Biochemist: The target is an ATPase from Gammaproteobacteria, possibly just one domain of it: MSDSSAVIRTERAAFEQQTDGWKVMLERELATVPAQVWTWLTDPDHLRQWLAPGEMDLSPGGRVRIEFEMSGEPIDSHIIELEPERHLTYSWSNGDAPRRPLRWDLAPTNSGTRLTLTIGLLPEDQIAISAAGWDAHLQMLEAAVAGVPLSFPVARFKESRSRFEEALSASP

The starting design is an 84-residue minibinder: KKKRLLKKFVFFFDDDDDDREFEIEIYYDDDRDKVHLKNVNNGNSVDIDVDDDDDDDVAYDVFLFLLWRFHFSADNPRLRYERR

Predicted structure:
């Protein structure tokens, strides 16, 4: 199938062209159990340490609001899918903006949790910057879970963006 | 190293219908090698980690960070900046 042939893989990241846009998958291994990782994805006191101030109503159709300090429209959307400690999906959007599903998957491993972030329906010109931004925030998440929170790592963001741009450009 | 005001920058978010501007004060924390950003317009602040010492390189790092923060709300973001 031609849409499947657009899959581009790098370490911890995969990019797949789909009919309506691009899907990005980012993966991390976290050294704690899914129940604890879940709190880092959903608890406001944890969210602010690696992503931004926010709040979630953890119920079917519950509200998701994430508000960045410096810039931009807040994320203001609703939960699409929810299974505590297993997966969570909501749109990375506000109001009339195109819907951009963002899904978290948690799988237990021998050493902790495999966390997968899936970002859907990205325009081609936003793939690298979006993947790099989330890659940087996942580094912040990993550090926060380890008890040593980081500020946004611009050097990591720049490195990841360049690496992803190269991978996307080298694709046939 | 101590926190000091490095520069003031004005950033412009430009779309087809509107020009908007916001002013960011950039403070460098020599002890922690962090840049503290303060949005003059709303009073919010955030820290970012940079590895650049030159003012223009730091300004570009801030621009990239803000571009990331704005990307979901703009189909074709035209963010630019000027030193004050």

Where does it sit?

Structural biologist: Its fourth strand pairs with the target's loop at Phe152 and Val154. Its helix lies against target Ile129, Trp134, His137 and Phe157, and several of its side chains meet target Met70. All structures and outcomes here are computed, with no experimental confirmation.

Biochemist: Does predicted binding rise after Asp33Ile/Asp49Thr/Trp68Phe in the binder?

Structural biologist: No, it falls sharply, and no reliable pose emerges. Binder Asp33 has no steady contact and Asp49 pairs with the target backbone, while Trp68 nestles among target Ile129, Trp134 and Phe152 and hydrogen-bonds to His137. Phenylalanine is smaller and cannot donate that bond, a plausible cause, though the edits aren't separated.

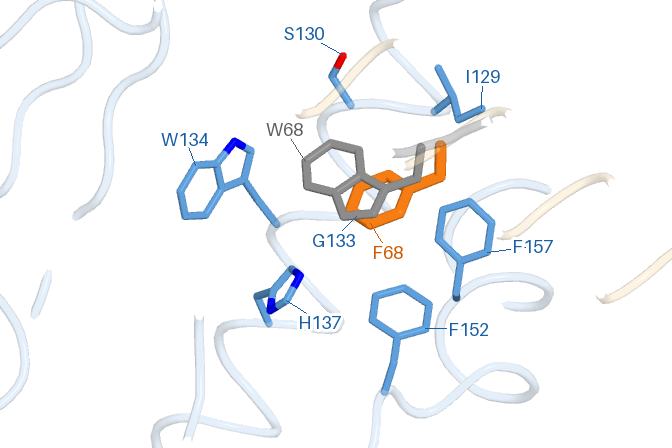
Trp68Phe near target Ile129, Trp134, His137 and Phe152, with the old side chain gray, the new one orange and target residues blue. The close-ups each come from a single predicted structure, whose polar contacts are dashed; the discussion ignores those that don't recur across predictions.

Biochemist: Does Leu37Tyr gain or lose predicted affinity against the running best?

Structural biologist: It loses a great deal, again leaving no trustworthy pose. Binder Leu37, on the third strand, only grazes target Met70, so lost contact explains little. Perhaps the larger ring doesn't fit there.

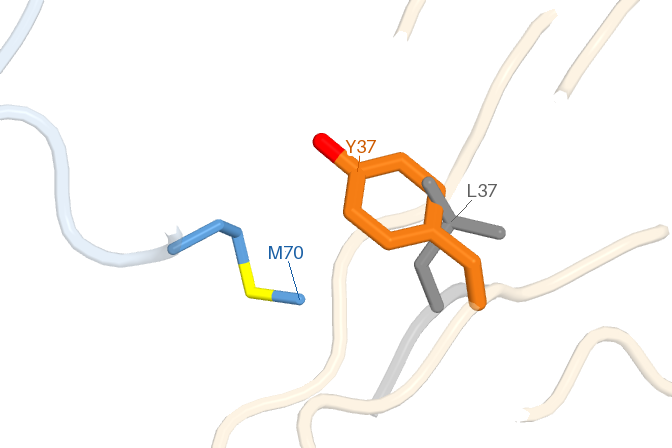
Leu37Tyr beside target Met70.

Biochemist: Is Lys34Gln expected to make a better or a worse binder?

Structural biologist: Neither; it stays comparable. On the third strand, glutamine keeps lysine's hydrogen bond to target Ser151, though not its packing, so the charge seems dispensable. The starting design remains the running best.

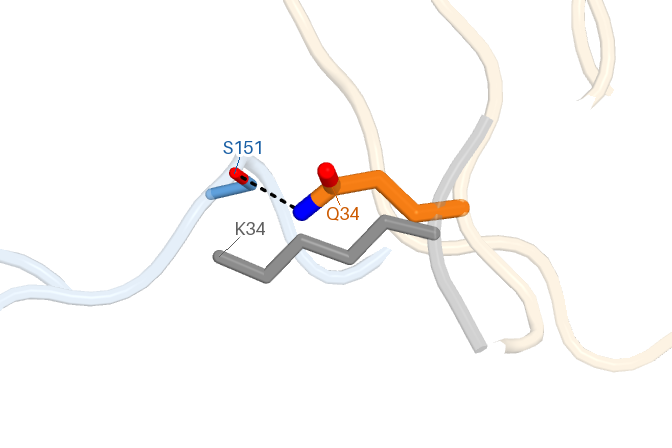
Lys34Gln beside target Ser151.

Biochemist: Is Ile48Leu/Phe65Tyr/Ser73Arg tolerated without loss of predicted affinity?

Structural biologist: Yes, and it even improves, so all three edits carry forward. Binder Leu48 keeps isoleucine's contacts with target Phe152 and Val154, and Arg73, in a loop, finds no steady partner. On the helix, Phe65 touches only target Phe152, whereas Tyr65 also reaches Phe157 and hydrogen-bonds to His137. Binder Asp61 trades its salt bridge from target Lys158 to Arg161. The tyrosine is an attractive explanation, but it isn't isolated.

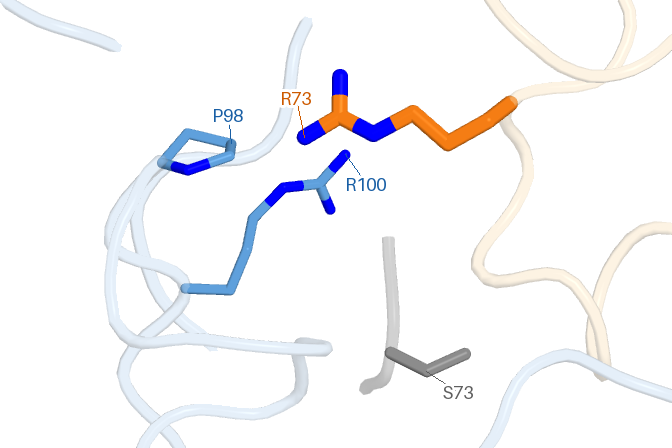
Ser73Arg near target Pro98 and Arg100, with the old binder laid onto the new pose.

Biochemist: I need something at least as good as the running best. Is Lys34Arg/Tyr65Ile/Phe70Gln predicted to clear that bar?

Structural biologist: No, it falls far short. Binder Arg34 still bonds to target Ser151, but Gln70 gives up the ring's contact with target Ser71. Ile65 keeps target Phe152 and Phe157 yet loses His137, which may matter, since isoleucine has no hydroxyl to offer.

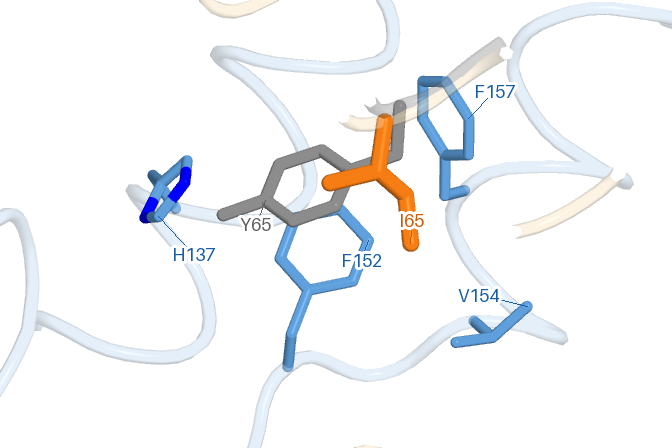
Tyr65Ile among target His137, Phe152, Val154 and Phe157.

Biochemist: Does computed binding rise after Val46Lys/Tyr65Phe/Arg73Tyr?

Structural biologist: No, it drops steeply, despite new contacts: binder Lys46, on the fourth strand, forms a salt bridge with target Glu69, and Tyr73 meets target Ile75. Binder Phe65 loses target His137 and Phe157, again suggesting that the hydroxyl helps, though the other edits could contribute.

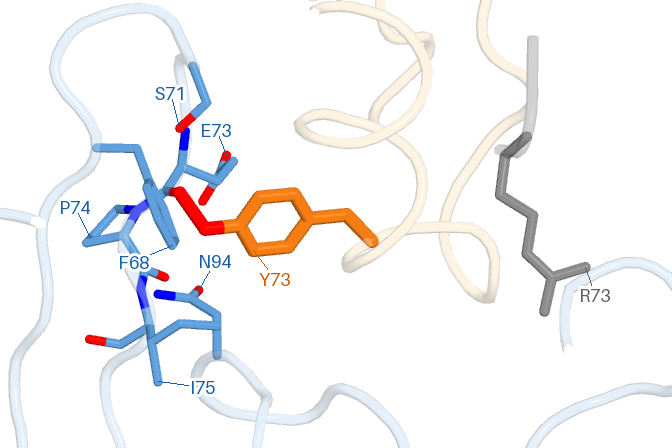
Arg73Tyr near target Glu73, Pro74 and Ile75, with the old binder laid onto the new pose.

Biochemist: Does Asp55Ala/Leu64Pro/Phe70Pro gain or lose modelled affinity?

Structural biologist: It loses affinity, and the pose shifts. Binder position 55 has no steady contact either way. Pro64 trades leucine's contacts with target Phe157 and Arg161 for Ile129, while Pro70 moves from target Ser71 to Ser93. Proline lacks a backbone amide hydrogen, so two of them may distort the binder's helix.

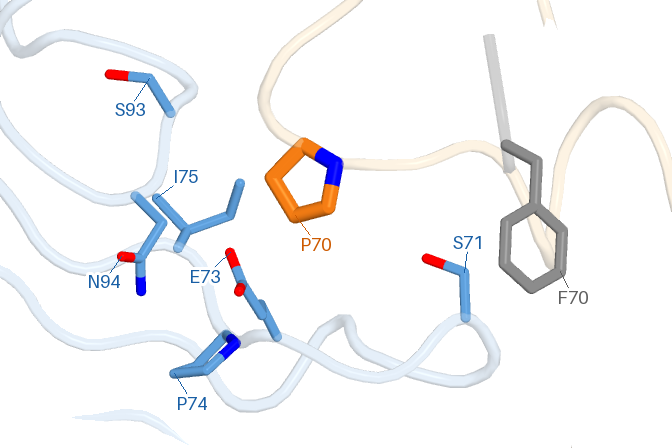
Phe70Pro near target Ser71 and Ser93, with the old binder laid onto the new pose.

Biochemist: Is Arg69Ile predicted to make a better or a worse binder?

Structural biologist: A better binder, and it becomes the running best. Arginine at this helix position lies against target Phe68 and Met70. Isoleucine rests on target Phe68 and Ser71, while binder Leu66 picks up Met70. A compact, nonpolar side chain probably suits this greasy patch better than a long, charged one.

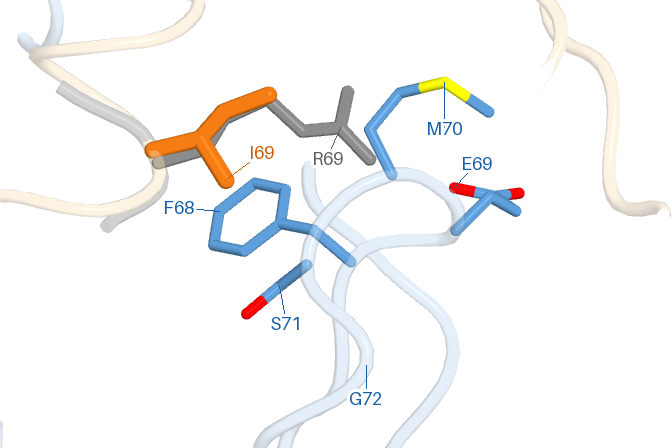
Arg69Ile beside target Phe68, Met70 and Ser71.

Biochemist: Is Leu48Tyr/Asp49Ile/Leu64Gly tolerated without loss of computed affinity?

Structural biologist: No, much is lost. Binder Tyr48 still touches target Phe152 and Val154, but Ile49 no longer makes backbone hydrogen bonds to them. Gly64 has no side chain to cover target Ile129, Phe157 and Arg161 as leucine does. Both the strand pairing and the helix packing suffer, and either could be responsible.

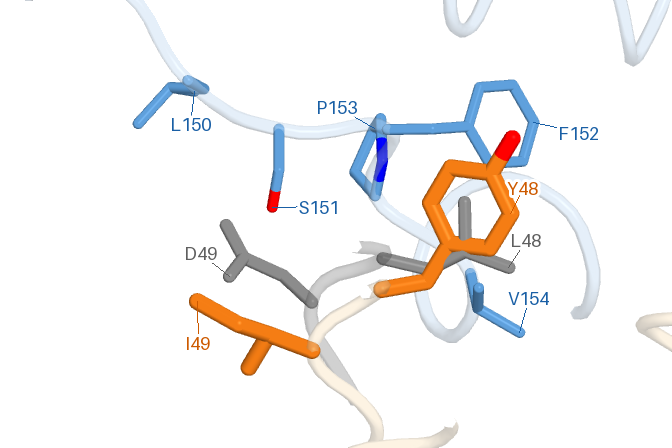
Asp49Ile and Leu48Tyr along target Ser151, Phe152 and Val154.

Biochemist: Is Leu48Pro/Tyr65Ser/His71Arg expected at least to match the running best?

Structural biologist: No, it falls far short, without a dependable pose. The edits remove binder Leu48 from target Phe152 and Val154, Tyr65 from His137, and His71 from Gln126. Proline may disrupt the pairing strand, and serine is probably too short to replace tyrosine.

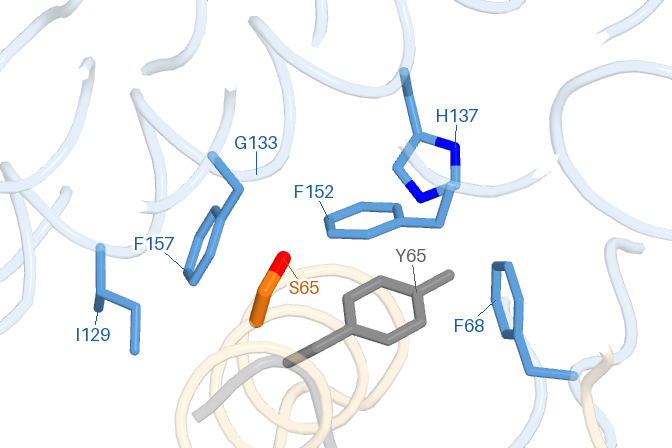
Tyr65Ser near target His137, Phe152 and Phe157.

Biochemist: Does predicted binding rise after Phe22Thr/Asn39His/Tyr60Glu?

Structural biologist: No, it stays flat. On the second strand, binder Thr22 loses the ring's contacts with target Ser71 and Gly72. His39 still touches target Met70 but drops asparagine's hydrogen bond to its backbone, and Glu60 loses only a glancing contact with target Arg161. These contacts seem expendable, and the edits are not kept.

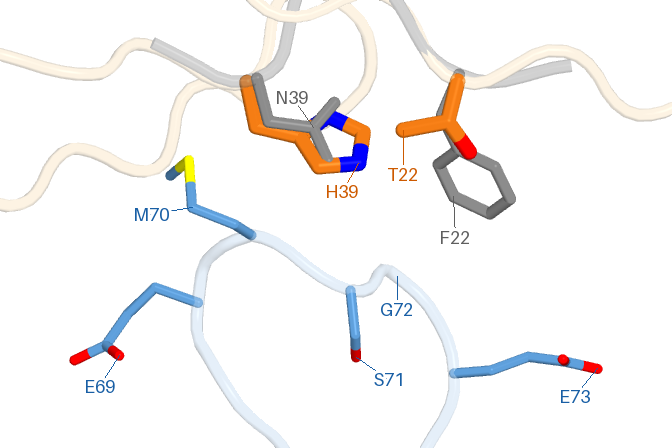
Asn39His and Phe22Thr beside target Met70, Ser71 and Gly72.

Biochemist: Does Leu64Val/Ile69Tyr/His71Trp gain or lose predicted affinity?

Structural biologist: It loses heavily. Binder Tyr69 adds hydrogen bonds to the backbone of target Glu69 and Met70, but the shorter Val64 hardly reaches target Phe157 and Arg161. Trp71 touches target Gln126 without histidine's hydrogen bond, and binder Tyr65 loses its bond to target His137. The bulkier rings may unseat the helix, or valine may simply be too small.

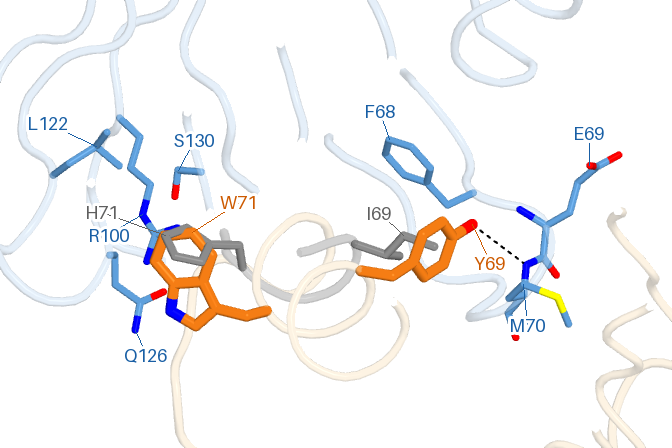
Ile69Tyr and His71Trp near target Phe68, Glu69, Met70 and Gln126.

Biochemist: Is His71Gln alone expected to make a better or a worse binder?

Structural biologist: Neither; it stays comparable and is not kept. At the end of the binder's helix, glutamine lets go of target Gln126, while its backbone bonds to target Arg100. The histidine's bond therefore looks replaceable.

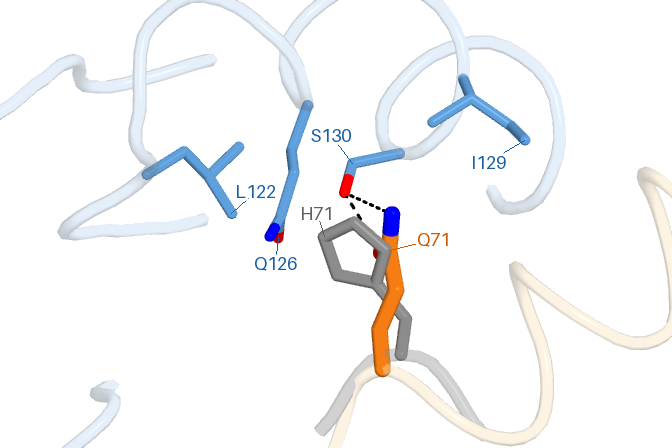
His71Gln near target Gln126, Ile129 and Ser130.

Biochemist: Is Asp61Glu tolerated without loss of modelled affinity?

Structural biologist: Yes, it is essentially unchanged, so aspartate stays. Binder Asp61, on the helix, now forms salt bridges with both target Lys158 and Arg161. The longer glutamate keeps only the Arg161 bridge and adds contact with target Val154. Either acid seems to suit this basic patch.

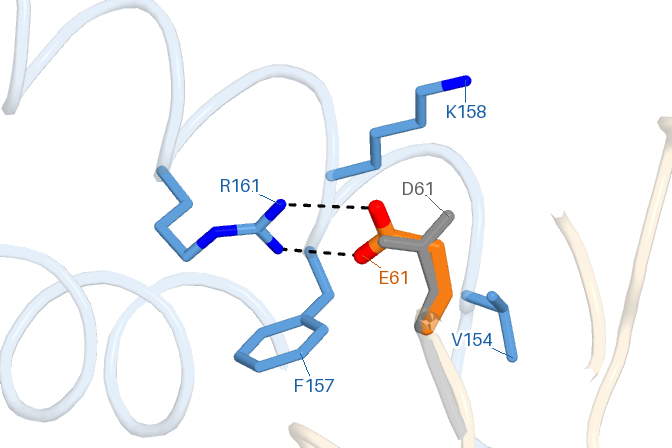
Asp61Glu near target Val154, Lys158 and Arg161.

Biochemist: Is Phe70Asn predicted to be at least as good as the running best?

Structural biologist: Yes, it matches it without displacing it. Binder Phe70 leans on target Met70 and Ser71. Asparagine keeps the Ser71 contact and hydrogen-bonds to the backbone of target Met70 and Gly72, apparently a fair exchange. Losing the ring is thus unlikely, by itself, to explain the earlier drops involving this position.

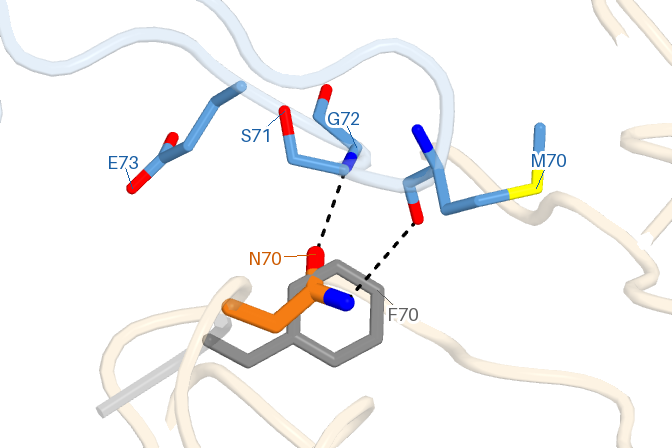
Phe70Asn beside target Met70, Ser71 and Gly72.

Biochemist: Does computed binding rise after Asn44Val/Leu48Phe/Leu66Tyr?

Structural biologist: No, it falls, and the pose moves. Binder Val44 cannot make asparagine's hydrogen bond to the backbone of target Glu69. Val44 and Phe48 both gain contact with target Met70, which Tyr66 also touches, while binder Ile24 loses it. Crowding around that methionine is possible, but no single edit can be blamed.

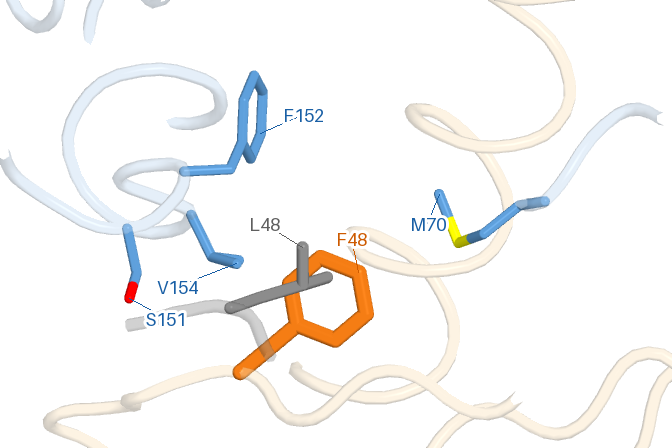
Leu48Phe near target Met70, Phe152 and Val154.

Biochemist: Which design comes out best overall?

Structural biologist: The one carrying Ile48Leu/Phe65Tyr/Arg69Ile/Ser73Arg, predicted to bind far better than the start, with a confidently modelled interface: KKKRLLKKFVFFFDDDDDDREFEIEIYYDDDRDKVHLKNVNNGNSVDLDVDDDDDDDVAYDVFLYLLWIFHFRADNPRLRYERR

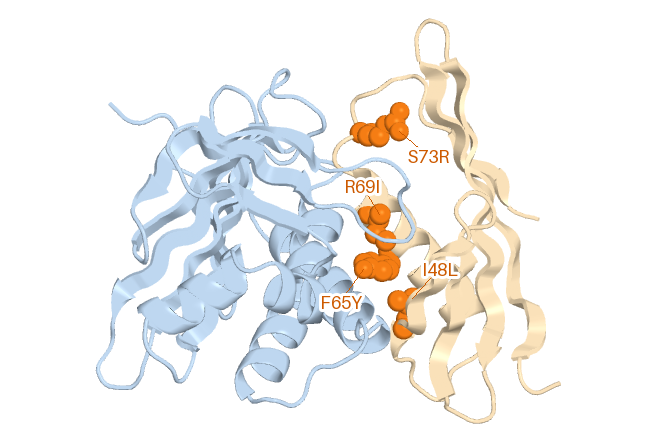
The final complex, with the target pale blue, the binder pale orange and side chains that differ from the start as orange spheres.

Biochemist: So what does this target want from a binder?

Structural biologist: The predictions favor a helix presenting Trp68 to target Trp134 and His137, Tyr65 to target His137, Phe152 and Phe157, and Leu64 to target Ile129 and Phe157. They also favor a fourth strand with Leu48 on target Phe152 and Val154, and Asp49 pairing with their backbone. Those preferences come from combined edits. The clearest single gain is compact, nonpolar Ile69 against target Phe68.

Either acid serves at binder position 61, facing target Lys158 and Arg161, and positions 34, 70 and 71 accept suitable polar amides. The predictions argue against tyrosine at binder position 37 and, less directly, against prolines in the helix or pairing strand, smaller side chains at 64, 65 and 68, and extra bulk around target Met70.